# Trial log: a two-helix minibinder against a NUDIX hydrolase

The target is a NUDIX hydrolase from a Spirochaetota bacterium, and the chosen site poses a mixed chemical problem. Acidic side chains invite positive charge, yet basic ones lie among them and repel it. Between them sit greasy patches, including an exposed phenylalanine, that want to be covered. A binder has to match each charge and still bury the hydrophobic surface. Every structure here is modelled, and each stated effect on binding comes from a computed judgement of the interface, not from an experiment.

Target sequence: MRFELSHKKIRIRVAGLVVEENKILMIAHKKGGEIYWLLPGGGVEYQESLDEALKREFFEELGLAVEVGDIALIADSIEPHGKRHIINIVFWCYLLNKSIRLGDEKILYDFSFKPVSELADIVMYPPLNEYIIQLLQNKNERIYKGSLWIP

Starting binder sequence: QKSRSSARRRRLRRLAAFLLRMARRLMSKIANLEAELNPIRARSPGSEDDDDEAKRLKQRIKRLEKRAERVIEMLLSVIKDLRHH

Predicted starting complex, target first:
Amino acid sequence: MRFELSHKKIRIRVAGLVVEENKILMIAHKKGGEIYWLLPGGGVEYQESLDEALKREFFEELGLAVEVGDIALIADSIEPHGKRHIINIVFWCYLLNKSIRLGDEKILYDFSFKPVSELADIVMYPPLNEYIIQLLQNKNERIYKGSLWIP
Amino acid sequence: QKSRSSARRRRLRRLAAFLLRMARRLMSKIANLEAELNPIRARSPGSEDDDDEAKRLKQRIKRLEKRAERVIEMLLSVIKDLRHH
């Protein structure tokens, strides 16, 4: 029991889907010279509810206050033979302010409101591109999207 | 125009509530970290700067204090907007 707990952990990541004028709010991470885009969000901390975690992450990353709506989708990120096992829970989110201020995290590189029309061409982690496009077109009504992984 | 002004005021009230909740959460985190730091100070007065755990706690407290200051400044600005014409 102790050995299993110390080496393998399932993490919960919450993320927010903010749609404004047919654009999606995204952040960029830069790691190892590579830039990739994500929905704003992060890991849930011990004794923290999902909506508390998401509100905290939006404020820490972007200086944004949000209202958290319904779950938009759920997906697993399971790295084959790797260390990452993440349950991603994406919520609809609504901005209470619009004065964005990029946070202090080293990996946090940029932010943008990306046109939905460009979403298929963006390197996104996890690769939610198609699911978000389908969701915005009212296609594929299942909330649980299964497992995601980019080889 | 009047419905836009009313919607803006409602949004500002919700923003103020959000900022107040964030300030309370940050203050609670700071208090908890200070409670972790106090025993280290008591054991080694004046030498806490050399303790790795104490350094990490102090650094985190400082970052959280800066965030709390920004949150409070935003909250005061929102309250001012709600009270002025």
């Amino acid at each position: 029991m102790r050995f299993e707990l110390s080496h393998k952990k399932i993490r919960i990541r919450v993320a927010g889907l903010v749609v404004e004028e047919n654009k999606i709010l995204m952040i960029a991470h830069k790691k190892g010279g590579e830039i990739y885009w994500l929905l704003p969000g992060g890991g849930v901390e011990y004794q923290e509810s999902l909506d508390e975690a998401l509100k905290r992450e939006f404020f820490e990353e972007l200086g944004l206050a949000v209202e958290v709506g319904d779950i938009a989708l759920i997906a697993d990120s399971i790295e084959p033979h790797g260390k990452r096992h993440i349950i991603n829970i994406v919520f609809w989110c609504y901005l209470l302010n619009k004065s964005i201020r990029l946070g202090d995290e080293k990996i946090l590189y940029d932010f943008s409101f990306k046109p939905v029309s460009e979403l298929a061409d963006i390197v996104m982690y996890p690769p939610l591109n198609e699911y978000i496009i389908q969701l915005l077109q009212n296609k594929n009504e299942r909330i649980y999207k299964g497992s995601l992984w980019i080889p | 125009q009047k419905s836009r002004s009313s919607a803006r005021r409602r949004r500002l009230r919700r923003l103020a509530a959000f900022l107040l909740r964030m300030a309370r959460r940050l203050m609670s985190k700071i208090a908890n970290l200070e409670a972790e730091l106090n025993p280290i100070r008591a054991r080694s007065p004046g030498s806490e700067d050399d303790d790795d755990e104490a350094k990490r706690l102090k650094q985190r407290i400082k970052r959280l204090e800066k965030r709390a200051e920004r949150v409070i400044e935003m909250l005061l600005s929102v309250i001012k907007d709600l009270r002025h014409h």

The binder, an 85-residue minibinder, faces the target with two helices. In helix 1, Arg14 pairs with the target's Glu67, Phe18 covers Lys55, Ala65 and Leu96, and Leu19 and Met22 lie against Phe59. Arg21, Arg25 and Lys29 form salt bridges with Glu52, Glu48 and Glu45. In helix 2, Arg67 pairs with Glu60, while Val71 and Met74 also meet Phe59.

## 1. Arg25Trp and Val71Ala

Together, Arg25Trp and Val71Ala give stronger predicted binding, and both are carried forward. In helix 1, Arg25 had a salt bridge with the target's Glu48; Trp25 lies against the target's Arg56 instead. In helix 2, residue 71 keeps its contact with Phe59 despite being smaller. The broad Trp surface may outweigh the lost charge pair, but the two mutations are not separated.

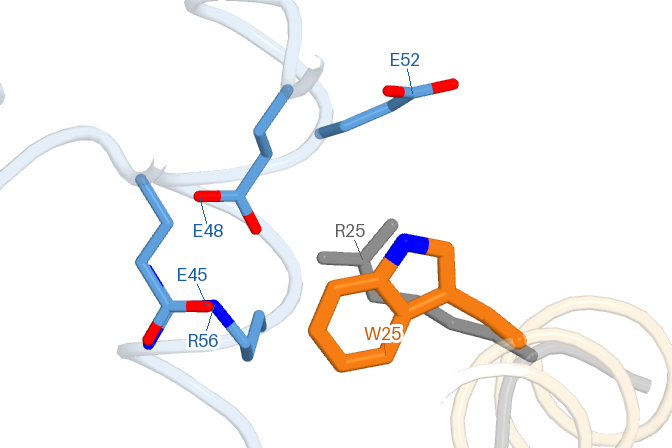
Close-up of Arg25Trp, with the old side chain gray, the new one orange, and target residues Glu45, Glu48, Glu52 and Arg56 blue. Only one of the repeated predictions is pictured each time, with dashes for its possible hydrogen bonds; some don't hold up in repeat predictions, and the text doesn't count them.

## 2. Phe18Val and Arg67Phe

The pair Phe18Val and Arg67Phe scores below the parent sequence, which stays in place. In helix 1, Phe18 covered the target's Lys55, Ala65 and Leu96; Val18 keeps only Leu96. In helix 2, Arg67 gives up salt bridges with Glu60 and Glu105, and Phe67 merely rests on Glu60. Lost coverage and lost charge pairing could both contribute.

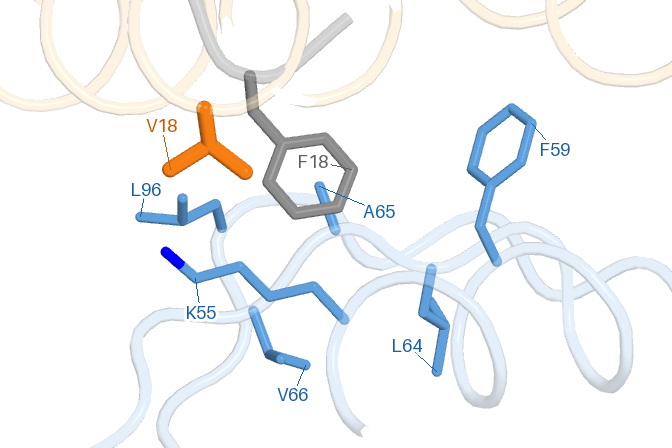
Close-up of Phe18Val, with target residues Lys55, Phe59, Leu64, Ala65, Val66 and Leu96.

## 3. Arg63Lys and Arg67Phe

For Arg63Lys with Arg67Phe, both in helix 2, the predicted effect is positive, and the pair joins the parent sequence. Lys63 preserves the salt bridge that Arg63 made with the target's Glu105. Phe67 again loses the charge pairs of Arg67, but now it reaches Phe59 as well as Glu60. Aromatic contact with Phe59 is a plausible source of the gain, though the pair is not split.

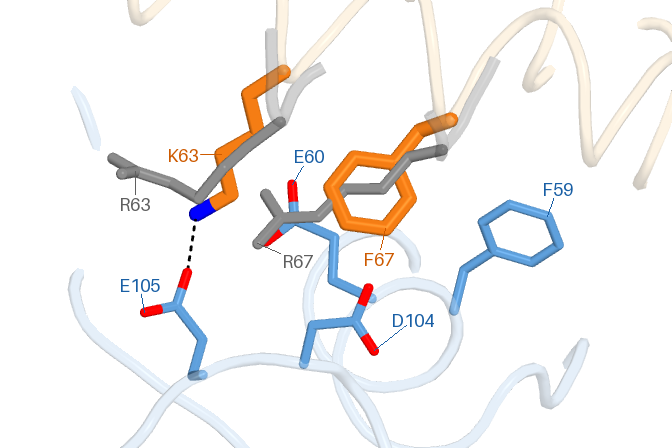
Close-up of Arg67Phe and Arg63Lys, with target residues Phe59, Glu60, Asp104 and Glu105.

## 4. Arg21Glu

Arg21Glu, alone in helix 1, makes predicted binding stronger and is kept. In the parent sequence, Arg21 sits close to the target's Lys55, which has the same charge. Glu21 has no steady target contact in this model, so the likeliest benefit is relief of repulsion. Elsewhere, the binder's Lys66 gains a salt bridge with Asp104.

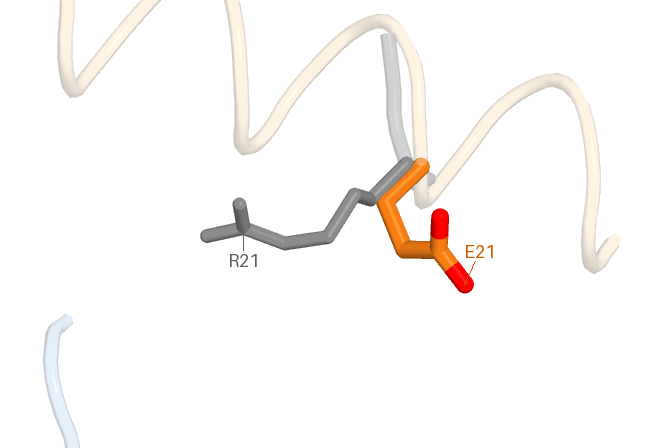
Close-up of Arg21Glu, where no target residue is close enough to be drawn.

## 5. Met74Asp

Met74Asp leaves predicted binding about level, and the parent sequence stands. In helix 2, Met74 touches the target's Phe59; Asp74 drops that contact and forms a salt bridge with Arg101. One kind of contact seems to pay for the other, with a new charge pair offsetting the lost hydrophobic cover.

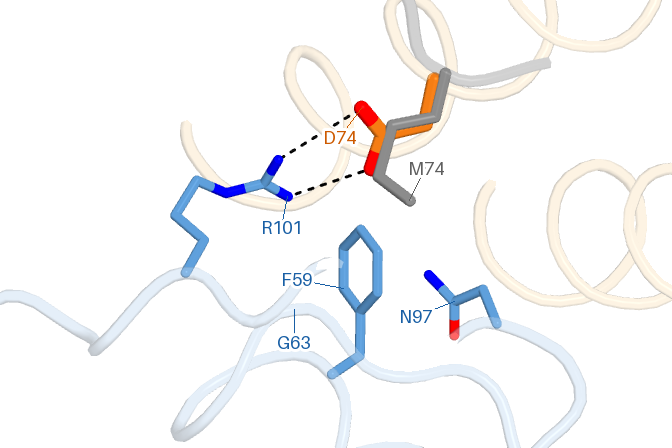
Close-up of Met74Asp, with target residues Phe59, Gly63, Asn97 and Arg101.

## 6. Leu26Tyr

With Leu26Tyr as the only mutation, the design scores above the parent sequence and replaces it. Leu26, in helix 1, had no steady target contact. Tyr26 lies against the target's Phe59 and hydrogen-bonds to Glu60. A side chain both aromatic and polar appears to suit this spot, where a greasy ring neighbours an acid.

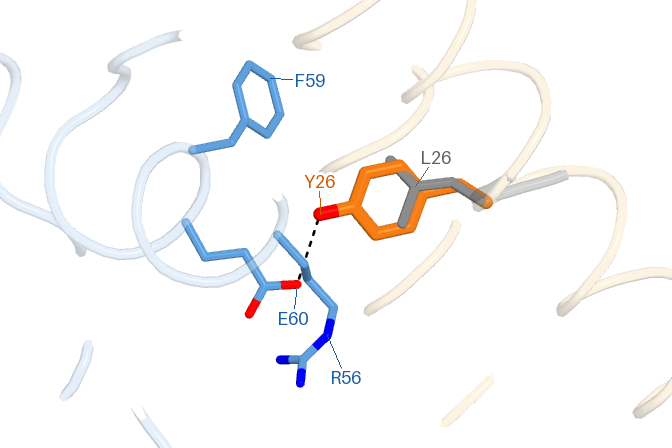
Close-up of Leu26Tyr, with target residues Arg56, Phe59 and Glu60.

## 7. Arg11Lys, Tyr26Glu and Lys29His

Arg11Lys, Tyr26Glu and Lys29His, all in helix 1, together weaken predicted binding and are dropped. Lys11 still covers the target's Leu96 and adds a hydrogen bond to the backbone of Leu95. Residue 29 has no steady contact before or after. Glu26 loses the hydrogen bond to Glu60 and nearly all contact with Phe59. Putting an acid near Glu60 is a likely fault, but the trio is untested in parts.

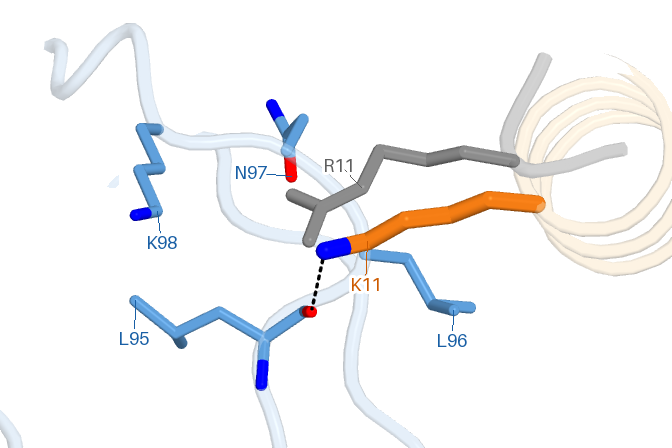
Close-up of Arg11Lys, with target residues Leu95, Leu96, Asn97 and Lys98.

## 8. Arg14Tyr, Glu21Gln and Phe67Leu

Combining Arg14Tyr, Glu21Gln and Phe67Leu makes predicted binding far weaker, so the parent sequence remains. In helix 1, Tyr14 keeps Leu96 but loses the salt bridge with the target's Glu67, and Gln21 loses the one with Lys55. In helix 2, Leu67 still touches Glu60 but no longer Phe59. Charge and aromatic cover vanish together, so the blame cannot be divided.

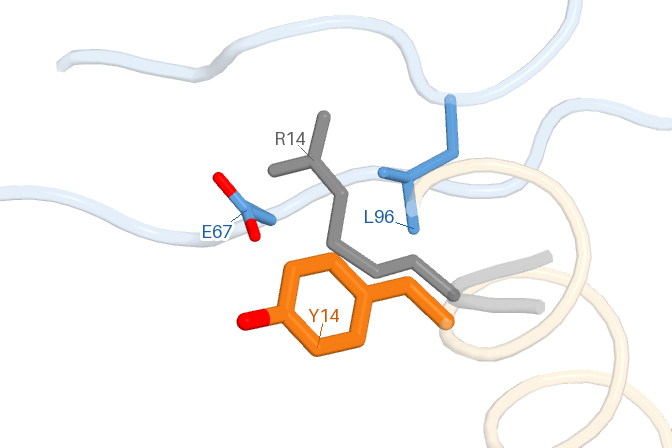
Close-up of Arg14Tyr, with target residues Glu67 and Leu96.

## 9. Arg14Lys and Met22Leu

Arg14Lys and Met22Leu, both in helix 1, produce no clear shift in predicted binding and are not carried forward. Lys14 retains the salt bridge with the target's Glu67 and the contact with Leu96. Leu22 stays on Phe59 but exchanges Lys55 for Arg56. Both replacements preserve the character of the originals, which fits the flat result.

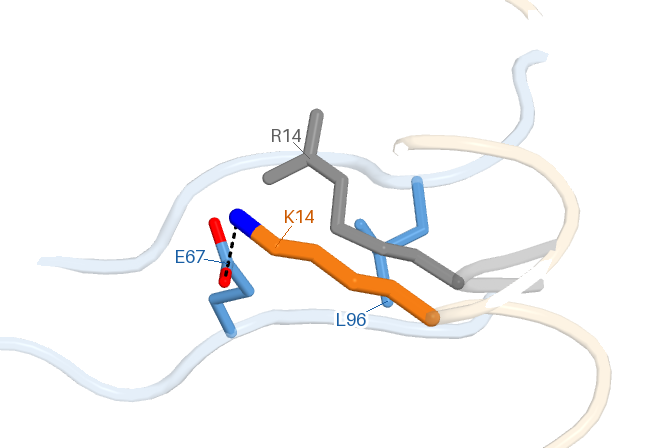
Close-up of Arg14Lys, with target residues Glu67 and Leu96.

## 10. Ala31Pro

Ala31Pro scores roughly level with the parent sequence, which is retained. Residue 31, in helix 1, has no steady target contact with either side chain. Elsewhere, Met22 loses the target's Lys55 and Phe59, while Lys63 gains a salt bridge with Glu60. Proline often disturbs helices, but the contacts do not show whether that matters here.

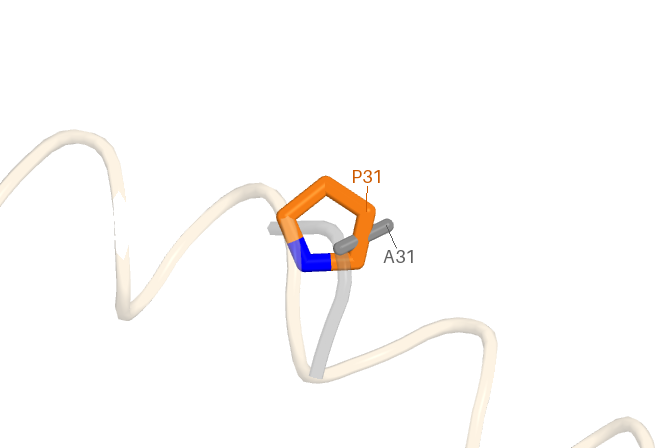
Close-up of Ala31Pro, where no target residue is close enough to be drawn.

## 11. Arg14Lys

Tested by itself, Arg14Lys has a neutral predicted effect, and Arg14 stays. Lys14 makes the same contacts in helix 1: a salt bridge with the target's Glu67 and cover over Leu96. Either basic side chain seems adequate, presumably because both bring a positive charge to an acidic partner.

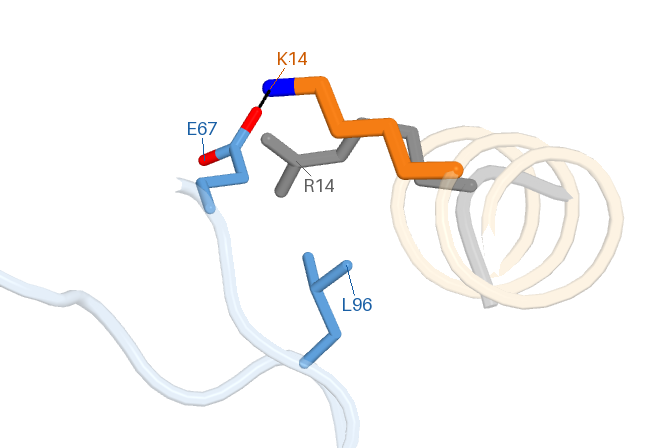
Close-up of Arg14Lys as a single mutation, with target residues Glu67 and Leu96.

## 12. Arg11Tyr and Phe18Tyr

Arg11Tyr with Phe18Tyr, both in helix 1, leaves predicted binding essentially unchanged, and neither is adopted. Tyr11 stays on the target's Leu96, gains a hydrogen bond to its backbone, and no longer places a positive charge near Lys98. Tyr18 trades Phe59 for Leu96 and hydrogen-bonds to the backbone of Val66. Meanwhile Glu21 loses its salt bridge with Lys55, so gains and losses may cancel.

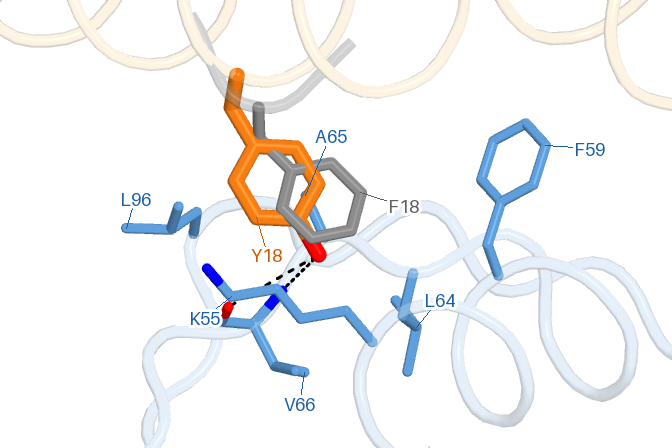
Close-up of Phe18Tyr, with target residues Lys55, Phe59, Leu64, Ala65, Val66 and Leu96.

## 13. Leu15Met, Phe18Val and Met22Leu

Predicted binding is stronger with Leu15Met, Phe18Val and Met22Leu, and all three helix 1 mutations enter the parent sequence. Met15 adds the target's Leu96 to its contact with Asn97. Val18 gives up Lys55 and Phe59 but holds Ala65 and gains Leu96. Leu22 covers Lys55, Arg56 and Phe59. The smaller side chains may fit together better here, but no single one can claim the gain.

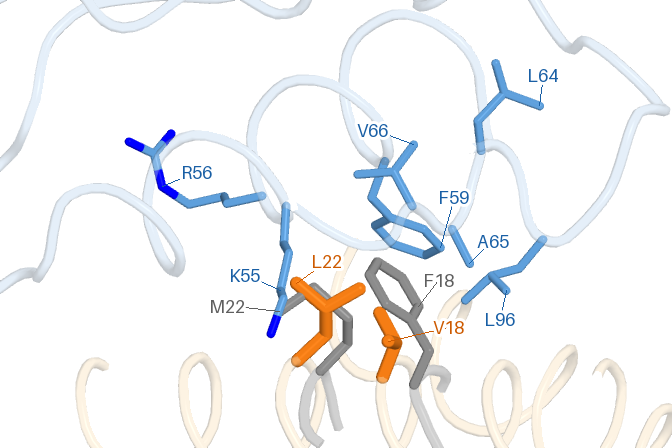
Close-up of Phe18Val and Met22Leu, with target residues Lys55, Arg56, Phe59, Leu64, Ala65, Val66 and Leu96.

## 14. Arg14Lys, Leu22Phe and Arg60Ser

The set Arg14Lys, Leu22Phe and Arg60Ser scores below the parent sequence and is set aside. In helix 1, Lys14 and Phe22 keep the target contacts of the residues they replace. In helix 2, Ser60 loses the salt bridge that Arg60 made with Glu45. Losing that charge is a reasonable suspect, but Phe22 may also disturb its neighbours: Val18, Trp25 and Tyr26 each lose a contact.

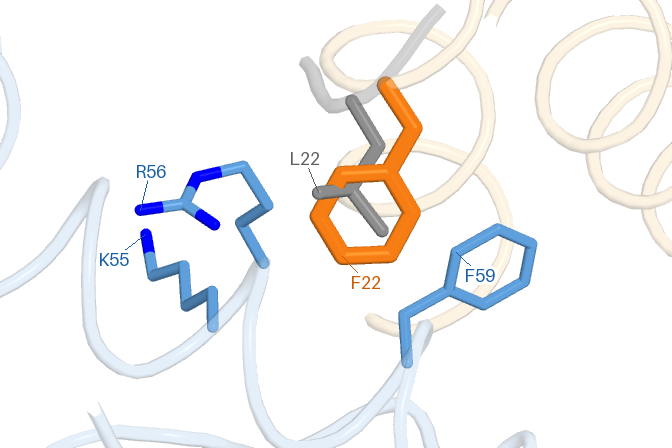
Close-up of Leu22Phe, with target residues Lys55, Arg56 and Phe59.

## 15. Arg56Tyr

Mutating the binder's own Arg56 in helix 2, Arg56Tyr, makes little difference to predicted binding, and the parent sequence is kept. Neither side chain has a steady target contact, which fits the result. Met74 loses its touch on the target's Phe59, apparently at little cost.

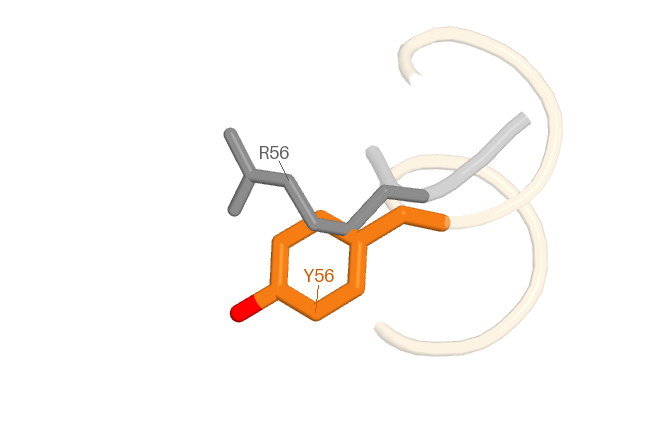
Close-up of Arg56Tyr, where no target residue is close enough to be drawn.

## 16. Val18Thr, Glu21Gln and Phe67Leu

Val18Thr, Glu21Gln and Phe67Leu together have a negative predicted effect and are rejected. In helix 1, Thr18 keeps the target's Ala65 but swaps Leu96 for Lys55, while Gln21 replaces a salt bridge with Lys55 by a hydrogen bond. In helix 2, Leu67 again loses Phe59. Weaker hydrophobic cover is a likely factor, though the mutations are not separated.

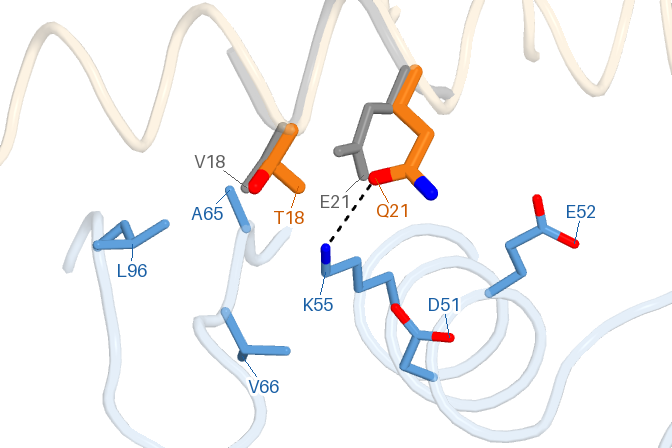
Close-up of Val18Thr and Glu21Gln, with target residues Asp51, Glu52, Lys55, Ala65, Val66 and Leu96.

## 17. Gln1His and Leu19Tyr

Gln1His and Leu19Tyr bring no real change in predicted binding, so both are left out. Residue 1, in a loop, has no steady target contact either way. In helix 1, Tyr19 stays on the target's Phe59 and adds Ala65, but Val18 loses Leu96 and Met74 loses Phe59. The new contact may simply offset the lost ones.

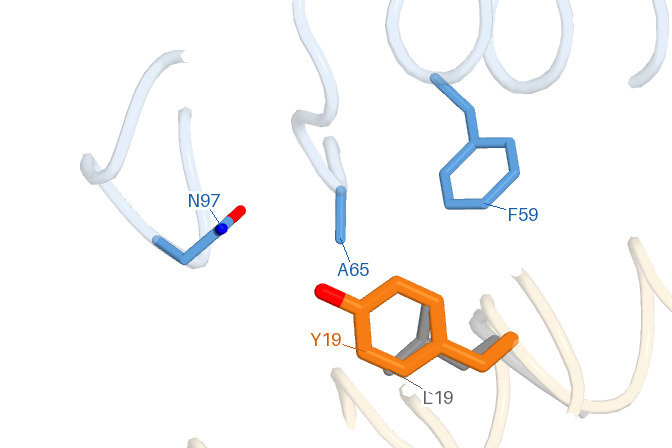
Close-up of Leu19Tyr, with target residues Phe59, Ala65 and Asn97.

## 18. Glu21Gly

Glu21Gly, a single helix 1 mutation, holds predicted binding about even, and Glu21 remains. Gly21 abandons the salt bridge with the target's Lys55 and makes no steady contact. That pair therefore seems to contribute little, which supports relief of repulsion as the main benefit of removing Arg21.

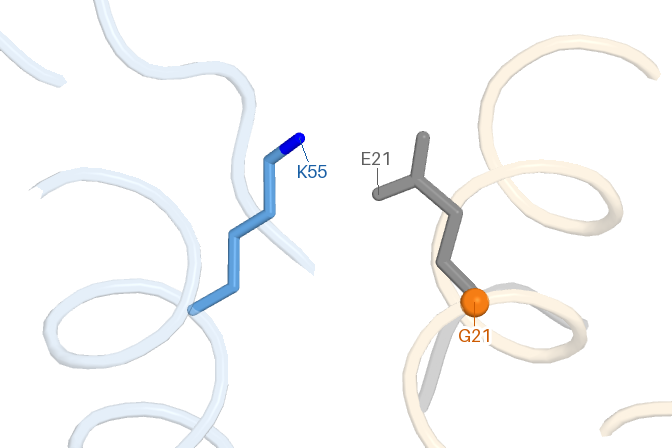
Close-up of Glu21Gly, with target residue Lys55.

## What this target wants from a binder

The best design overall is the parent sequence set in trial 13, with predicted binding far stronger than at the start.

Final binder sequence: QKSRSSARRRRLRRMAAVLLELARWYMSKIANLEAELNPIRARSPGSEDDDDEAKRLKQRIKKLEKFAERAIEMLLSVIKDLRHH

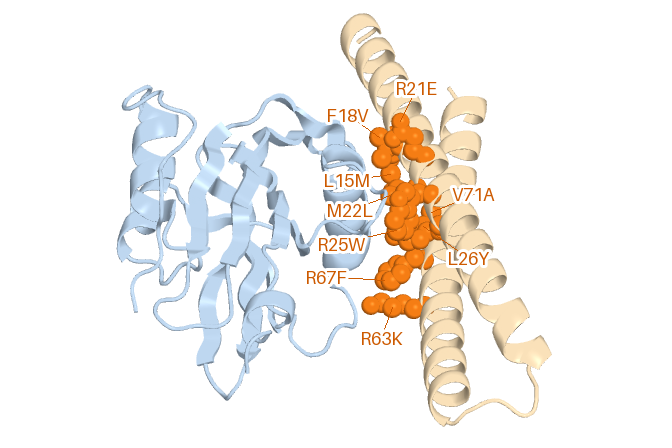
The whole final complex, with the target pale blue, the binder pale orange, and side chains that differ from the start as orange spheres.

The predictions favor a hydrophobic centre around the target's Phe59, ringed by matched charges. Position 26 has the clearest case: Tyr, tested alone, improves on Leu by pairing aromatic contact with a hydrogen bond to Glu60. Position 67 appears to want Phe; Leu loses Phe59 and appears only in weaker combinations, always beside Glu21Gln. Trp25 covers Arg56 and nearby acids, but its gain came together with Ala71.

At positions 15, 18 and 22, Met, Val and Leu work as a set. Val18 also appeared in a weaker pair, so its value may depend on its neighbours. Leu or Tyr serves at position 19.

Position 14 needs a positive charge for Glu67, and Arg and Lys do equally well. Basic side chains at 29, 60 and 63 pair with Glu45 and Glu105, though none was tested alone. At position 21, avoid Arg beside Lys55; Glu and Gly score alike. Avoid, too, an acid at 26 near Glu60, with the caution that it was tried only in company.